An isoleucine lies exposed on a strand of our target, a fucolectin-4-like protein from Cyprinoidei, with a leucine and an aspartate close by. This mix of greasy and charged surface is where our binder, a nanobody, sits.

Here is the target: MLGSCTHTAGDNPWWRLALKEVHKVIRVSITNRGDCCAERIIGAQIRIGNSLANNGNSNELTAIFDFIQSGETKTFDFKPVKGRFVNIFLPGQGKYLTLCEVNVFAVKETPECSCVSN

And here is the starting nanobody: EVQLVESGGGLVQPGGSLRLSCAASGVSIENSIIGWFRQAPGKGREFVATHINLGKFNRTNYADSVKGRFTISRDNAGNSVYLQMNSLRAEDTAVYYCLFVSFRDEDDLDSYQYWGQGTQVTVSS

Computed backbone of the complex, before any changes:
Amino acid sequence: MLGSCTHTAGDNPWWRLALKEVHKVIRVSITNRGDCCAERIIGAQIRIGNSLANNGNSNELTAIFDFIQSGETKTFDFKPVKGRFVNIFLPGQGKYLTLCEVNVFAVKETPECSCVSN
Amino acid sequence: EVQLVESGGGLVQPGGSLRLSCAASGVSIENSIIGWFRQAPGKGREFVATHINLGKFNRTNYADSVKGRFTISRDNAGNSVYLQMNSLRAEDTAVYYCLFVSFRDEDDLDSYQYWGQGTQVTVSS
Repeated sequence: MLGSCTHTAGDNPWWRLALKEVHKVIRVSITNRGDCCAERIIGAQIRIGNSLANNGNSNELTAIFDFIQSGETKTFDFKPVKGRFVNIFLPGQGKYLTLCEVNVFAVKETPECSCVSN
Repeated sequence: EVQLVESGGGLVQPGGSLRLSCAASGVSIENSIIGWFRQAPGKGREFVATHINLGKFNRTNYADSVKGRFTISRDNAGNSVYLQMNSLRAEDTAVYYCLFVSFRDEDDLDSYQYWGQGTQVTVSS
């Protein structure tokens, strides 16, 4: 019983979250499948930015996956990256990208006081 | 023509040490993930350790069961990976497999996972 997992198979599979507007993305957490094949996620990448070139997979590389235990959640904390597209990308032929939960933590830019500063 | 050859396994007493080696040919271990997995009789393949070295990303990860006892290392000049195993226990008995994950470059769009054929480690009195 896998719950709500996404499974993408094929060459260079990817997953994307499109934010309504540009945010500073600070954290992404991923839950790996709990049934089998936990090693398949090794080598997946988190790409964050504003471009859809190469399906969004050419944006800034912000994290790379090593191993996540079966059914466990890994949290990636990184230097804030501005973007509206958050991709998880597993390059290669004949790959399987399985993501059971993805949580993206992002904040809107906090304006400096534009009415009184400079 | 990519080959990964593990060596260094054997029979050892509890509390003893072994050093496993994995020699790679046909692929460079630079800019890759290297790792070790193990499989005990009647069980699935279990994570032991990985080391990522890709651009600015440099991270080592160990299974909780081996932290403080096992050390993964690499020798880029010799294109080889090592697993130093100290304070061995009976539950460390398994076939140990070397893992390489290479990444896409401009001439090859593939990401490859390569596994060795394994080396047996037996911890027994």

Every complex we discuss is a computed model, and every binding outcome is a prediction drawn from it. Residues are numbered sequentially along each chain, without an antibody numbering scheme.

That isoleucine is the target's I64, and the binder's CDR2 gathers I52, L54 and F57 around it, while R59 pairs with target D66. The binder's framework residues F37 and F47 lean on target F67, and CDR3 reaches toward target G43 and P91. Each step makes substitutions in the best design so far, which we'll call the template.

## Step 1: F103E

We begin in CDR3 with F103E, replacing a ring that rests on target G43. The variant is predicted to bind worse, and we leave it behind. The glutamate finds no steady partner, and binder I33 and S111 also lose contacts. A charged side chain is probably a poor cover for the backbone a glycine leaves exposed.

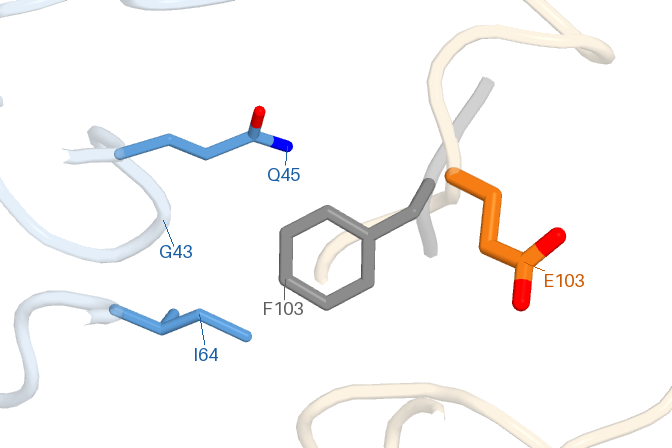
F103E near target G43, Q45 and I64, with the old side chain in gray, the new one in orange and target residues in blue. Here and below, any dashes link polar atoms that lie close in one sampled model; the discussion ignores those that don't recur across predictions.

## Step 2: T50N

T50N changes a CDR2 threonine that only grazes target D66. Predicted binding is about the same, so the template keeps threonine. The asparagine hydrogen-bonds to the backbone of D66, but contacts elsewhere come and go, and the gains may simply offset the losses.

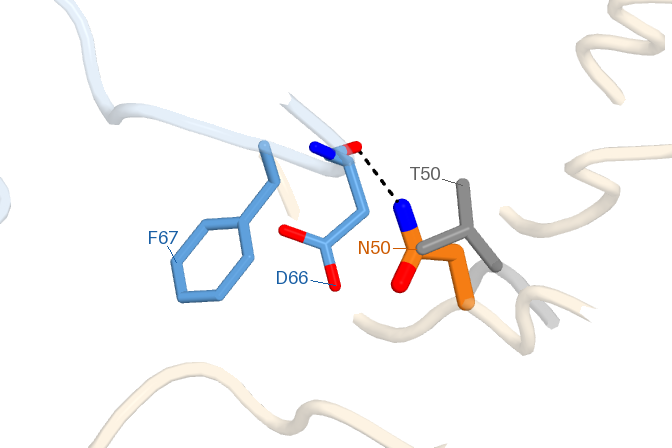
T50N beside target D66 and F67.

## Step 3: L109T+S111V

Now consider L109T+S111V in CDR3. The leucine brushes target N12 and G92, while the serine lies against target P91 and hydrogen-bonds to its backbone. Predicted affinity rises, and this pair enters the template.

V111 stays against P91, now bonding backbone to backbone, and T109 only skims that proline. Valine plausibly suits the nonpolar ring, though we can't divide the credit between the substitutions.

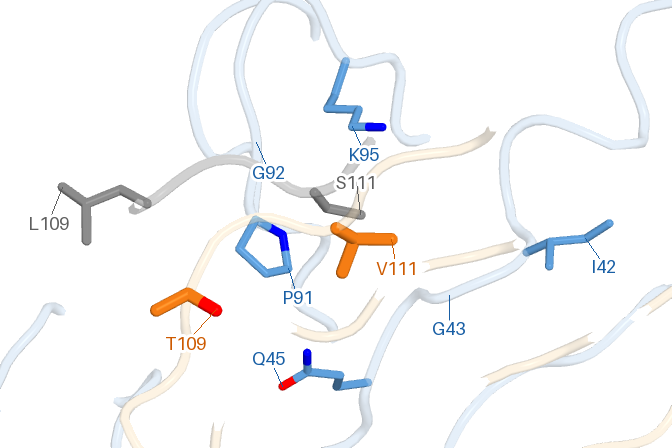
L109T+S111V, with target residues including G43, P91, G92 and K95.

## Step 4: F57R+V111Q

F57R+V111Q alters both loops. F57 lies across the target stretch from L61 to I64, and V111 sits on target P91. The modelled interaction gets weaker, and the template stands.

The arginine hydrogen-bonds to the backbone of L61 and T62 but no longer covers A63 and I64. The glutamine bonds to the backbone of target G43. These polar contacts may not repay the lost nonpolar cover, although either substitution could be responsible.

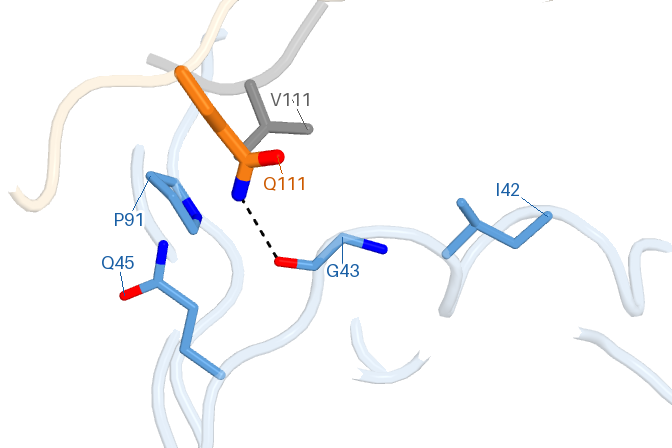
V111Q among target I42, G43, Q45 and P91.

## Step 5: T50Y+F57W

With T50Y+F57W we enlarge the threonine at the edge of target D66 and F67, along with the ring over L61 to I64. This design is expected to be a far weaker binder and is set aside. The model can't place it reliably on the target, so we have no contacts to read. Crowding is one possible cause.

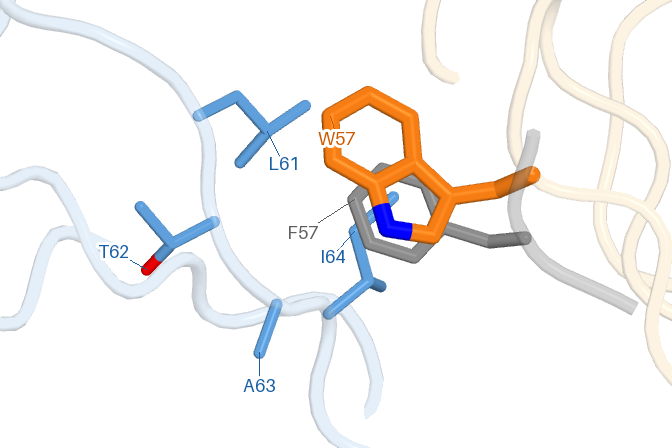
F57W and target L61, T62, A63 and I64.

## Step 6: K56L+F103L

In K56L+F103L, we replace a lysine salt-bridged to target E60 and a phenylalanine that, in this template, touches target G43 and I64. Predicted affinity holds roughly level, and neither substitution is kept.

L56 has no lasting contact, while L103 still reaches I64. The salt bridge may be dispensable, but opposing effects could also be cancelling.

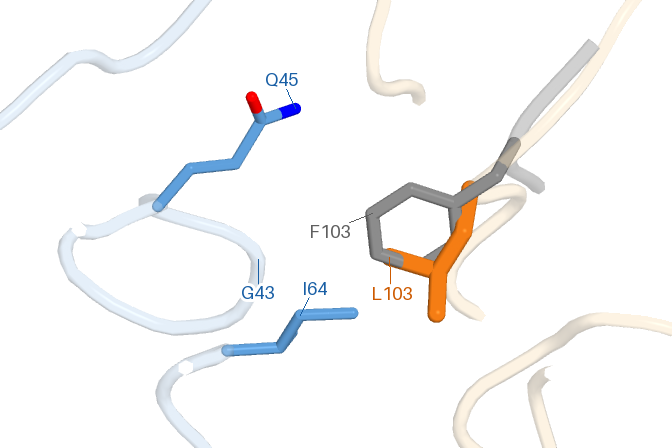
F103L next to target G43, Q45 and I64.

## Step 7: R59P

What about R59P? This arginine hydrogen-bonds to the backbone of target I64 and forms a salt bridge with D66, while lying near the target's positive K74. Predicted binding is far weaker, so arginine stays.

No trustworthy arrangement of the complex emerges. Proline can supply neither side-chain interaction, and its constrained backbone may also distort this part of CDR2.

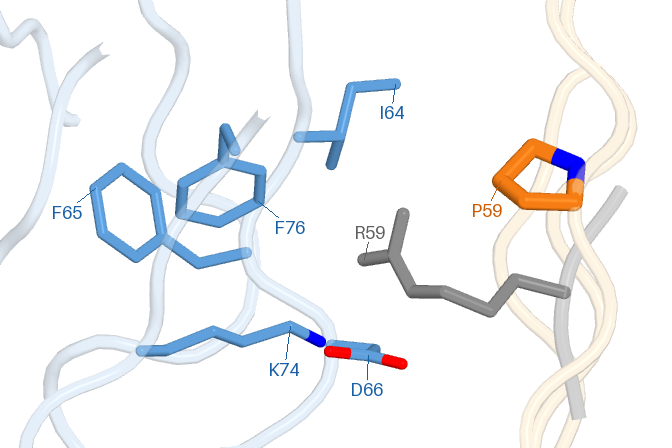
R59P, with target residues including I64, D66 and K74.

## Step 8: R59K+D108N

R59K+D108N changes that same arginine, the partner of target I64 and D66, together with a CDR3 aspartate that has no stable contact. The pair is predicted to bind worse and is not carried forward.

Lysine preserves the salt bridge but loses the bond to the I64 backbone. Meanwhile CDR3 shifts its contacts, with N108 touching target L61 and bonding through its backbone to target Q45. The loss of arginine's branched, hydrogen-bonding tip is a plausible cause, though it isn't isolated here.

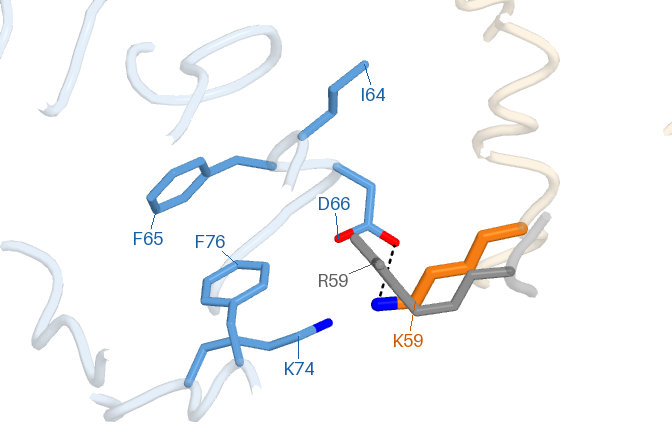
R59K facing target I64, D66 and K74.

## Step 9: D108Y

D108Y puts a tyrosine in place of that unengaged aspartate. The modelled interaction gets stronger, and we have a new template.

Y108 rests against target L61, and its backbone bonds to Q45. Binder D107, T109 and Q113 pick up target R47, F89 and K95 respectively, while some contacts around target G43, P91 and G92 drop away. Asparagine produced much the same shift, so removing the charge may be what lets the loop resettle, with the ring offering a good partner for leucine.

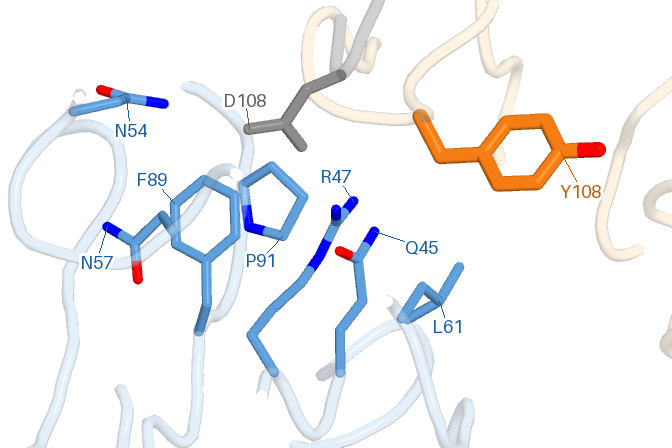
D108Y amid target residues including Q45, R47, L61 and F89.

## Step 10: L54V+D105N

Next comes L54V+D105N. The leucine touches target I64, and the aspartate has no regular partner on the target. The result is expected to be a stronger binder, so both substitutions join the template.

V54 still touches I64, and N105 remains unengaged. The contacts don't explain this gain, or tell us which substitution supplies it.

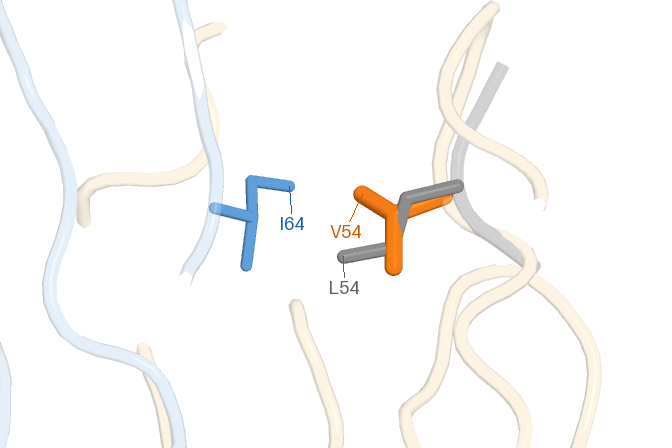
L54V beside target I64.

## Step 11: F57S+V111W

F57S+V111W shrinks the side chain covering target L61 to I64 and enlarges the one on P91. Predicted affinity falls sharply, leaving the template unchanged.

The tryptophan spreads over target G43, L90, P91 and K95, but the serine hardly reaches A63 and I64, and binder N61 lets go of target D66. Uncovering the strand probably costs a lot, though the tryptophan's bulk could hurt too.

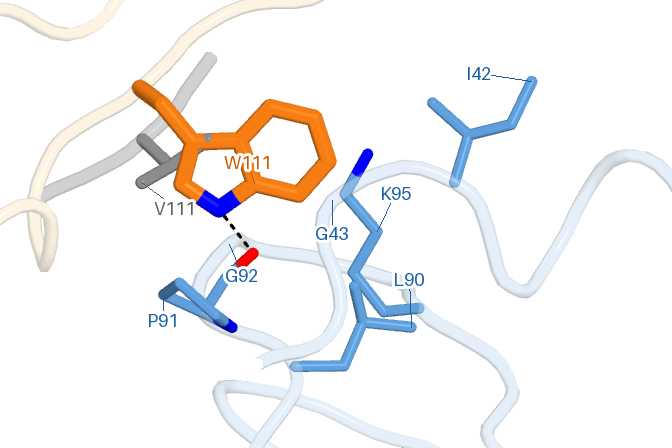
V111W, with target residues including G43, L90, P91 and K95.

## Step 12: F103L

Here F103L comes on its own, in a template where the ring only lightly meets target G43, Q45 and I64. Predicted binding is weaker, and phenylalanine remains.

Leucine skims Q45 and I64, binder L99 loses target I42, and binder Q113 trades K95 for other partners. The ring may help hold CDR3 in shape. Step 6 had a different template and included K56L, and either could account for its different outcome.

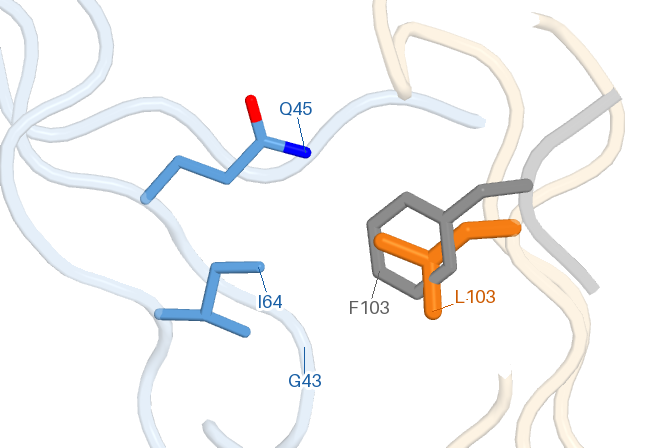
F103L shown with target G43, Q45 and I64.

## Step 13: V111N

V111N puts an amide where valine lies against target P91. This variant is predicted to bind worse, so we keep valine.

The asparagine retains that contact and adds hydrogen bonds to the P91 backbone and to target K95, while binder Q113 loses its own bond to K95. An amide must give up water to enter an interface, and the new bonds may not cover that cost.

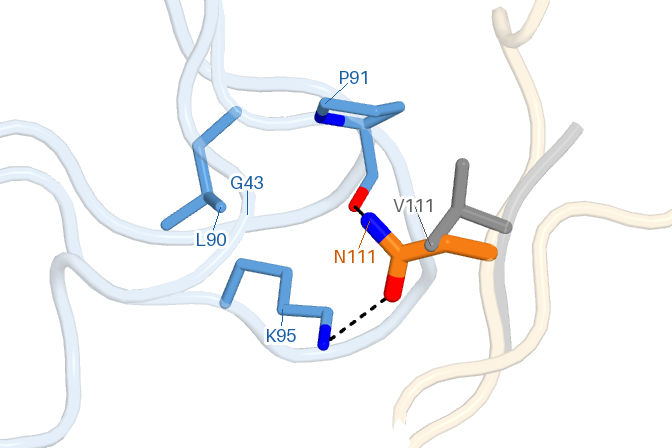
V111N near target G43, L90, P91 and K95.

## Step 14: T50R+V54P

Back in CDR2, T50R+V54P replaces a threonine in glancing contact with target I42, D66 and F67, and a valine resting on I64. The modelled interaction gets much weaker, and both are discarded.

The binder's placement is too uncertain to interpret. Arginine may be too large for its position, or proline may bend the loop unfavorably.

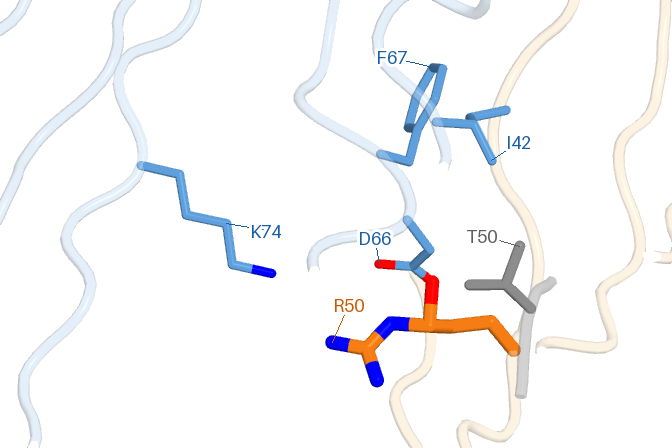
T50R with target I42, D66, F67 and K74.

## Step 15: I52V+F57L

I52V+F57L keeps both positions hydrophobic. I52 sits against target I64 and D66, and F57 spans L61 to I64. The design is predicted to bind far worse, and the template holds.

Valine keeps the same partners, and leucine loses only T62, so the contacts say little about why the drop is so large. Perhaps smaller side chains reach the same residues while filling the space less snugly.

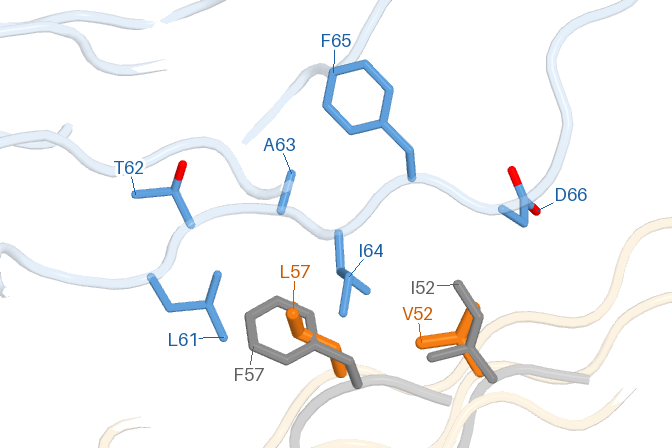
I52V+F57L along the target stretch from L61 to D66.

## Step 16: F57G

F57G removes the side chain lying over target L61 to I64. Predicted affinity falls steeply, and the substitution is dropped.

Glycine makes no sustained contact, and binder N61 loses contacts with target D66 and F67. This time position 57 is isolated, supporting the inference that its ring anchors CDR2, although glycine's flexibility may add to the damage.

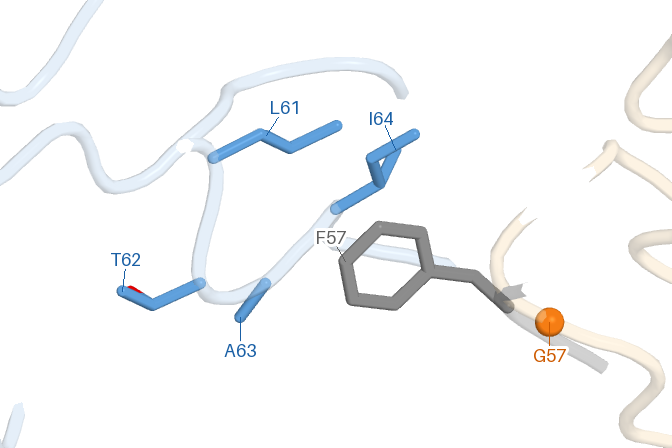
F57G opposite target L61, T62, A63 and I64.

## Step 17: I52N+Y108F

I52N+Y108F makes the residue against target I64 and D66 polar, and takes the hydroxyl off the ring on L61. We get a design expected to be a much weaker binder, and it goes no further.

F108 keeps the tyrosine's contacts. N52, however, loses I64, and binder N61 and L99 lose contacts too. That points toward position 52, without proving it.

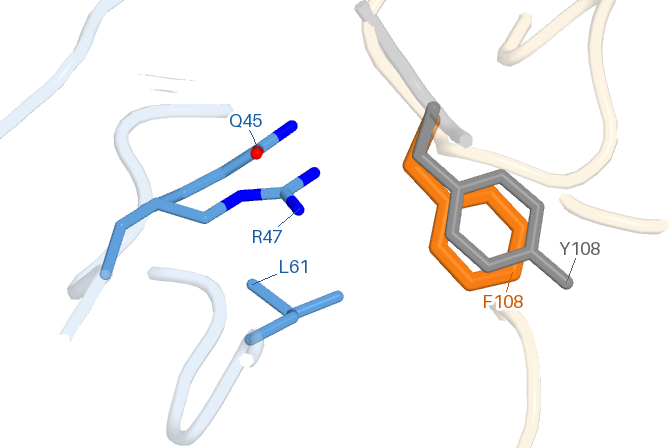
Y108F beside target Q45, R47 and L61.

## Step 18: Y108F+V111A

Y108F+V111A trims the tyrosine that meets target Q45 and L61, and the valine on P91. Predicted binding is essentially unchanged, so the template stays.

Both new residues keep those contacts. Unless the effects cancel, the hydroxyl is dispensable and alanine is enough at 111. That also strengthens the case that I52N caused the previous drop.

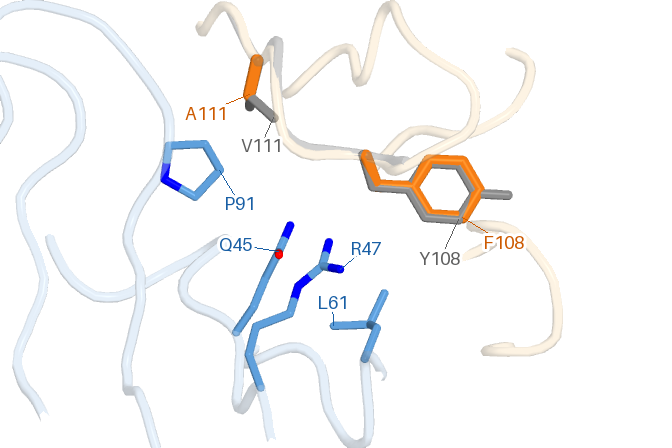
Y108F+V111A with target Q45, R47, L61 and P91.

## What this target wants

The best design carries L54V+D105N+Y108 in place of D108, together with L109T+S111V, and is predicted to bind far better than the starting nanobody, with a confidently modelled interface.

Here is its sequence: EVQLVESGGGLVQPGGSLRLSCAASGVSIENSIIGWFRQAPGKGREFVATHINVGKFNRTNYADSVKGRFTISRDNAGNSVYLQMNSLRAEDTAVYYCLFVSFRNEDYTDVYQYWGQGTQVTVSS

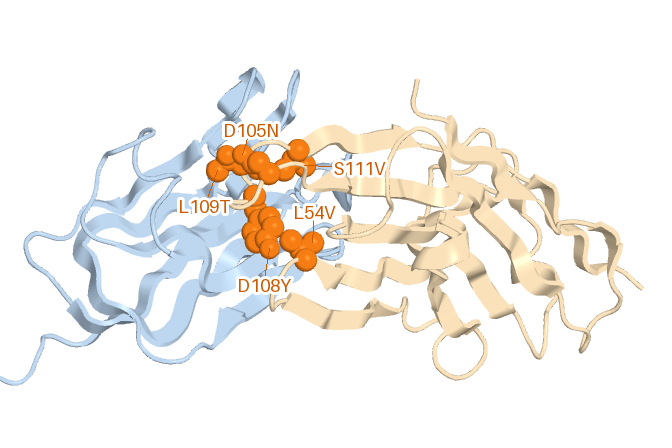
The whole final complex, with the target in pale blue, the binder in pale orange and side chains that differ from the start as orange spheres.

The predictions favor close hydrophobic cover over the target's L61 to I64 strand: phenylalanine at binder position 57, isoleucine at 52 and an aliphatic residue such as valine at 54. Beside that patch they favor arginine at 59, which reaches both target D66 and the I64 backbone. In the model, binder N61 also bonds to D66, and framework F37 and F47 cover target F67.

In CDR3, they favor an uncharged aromatic at 108 against target L61, a small nonpolar side chain at 111 against target P91, and phenylalanine at 103.

They argue against stripping the ring from 57, putting proline at 59 or placing an acid at 103. Bulky residues at 50 also look risky, though those appear only in pairs. Above all, avoid trading a fitted nonpolar contact for extra hydrogen bonds, because on this surface those designs are predicted to bind worse.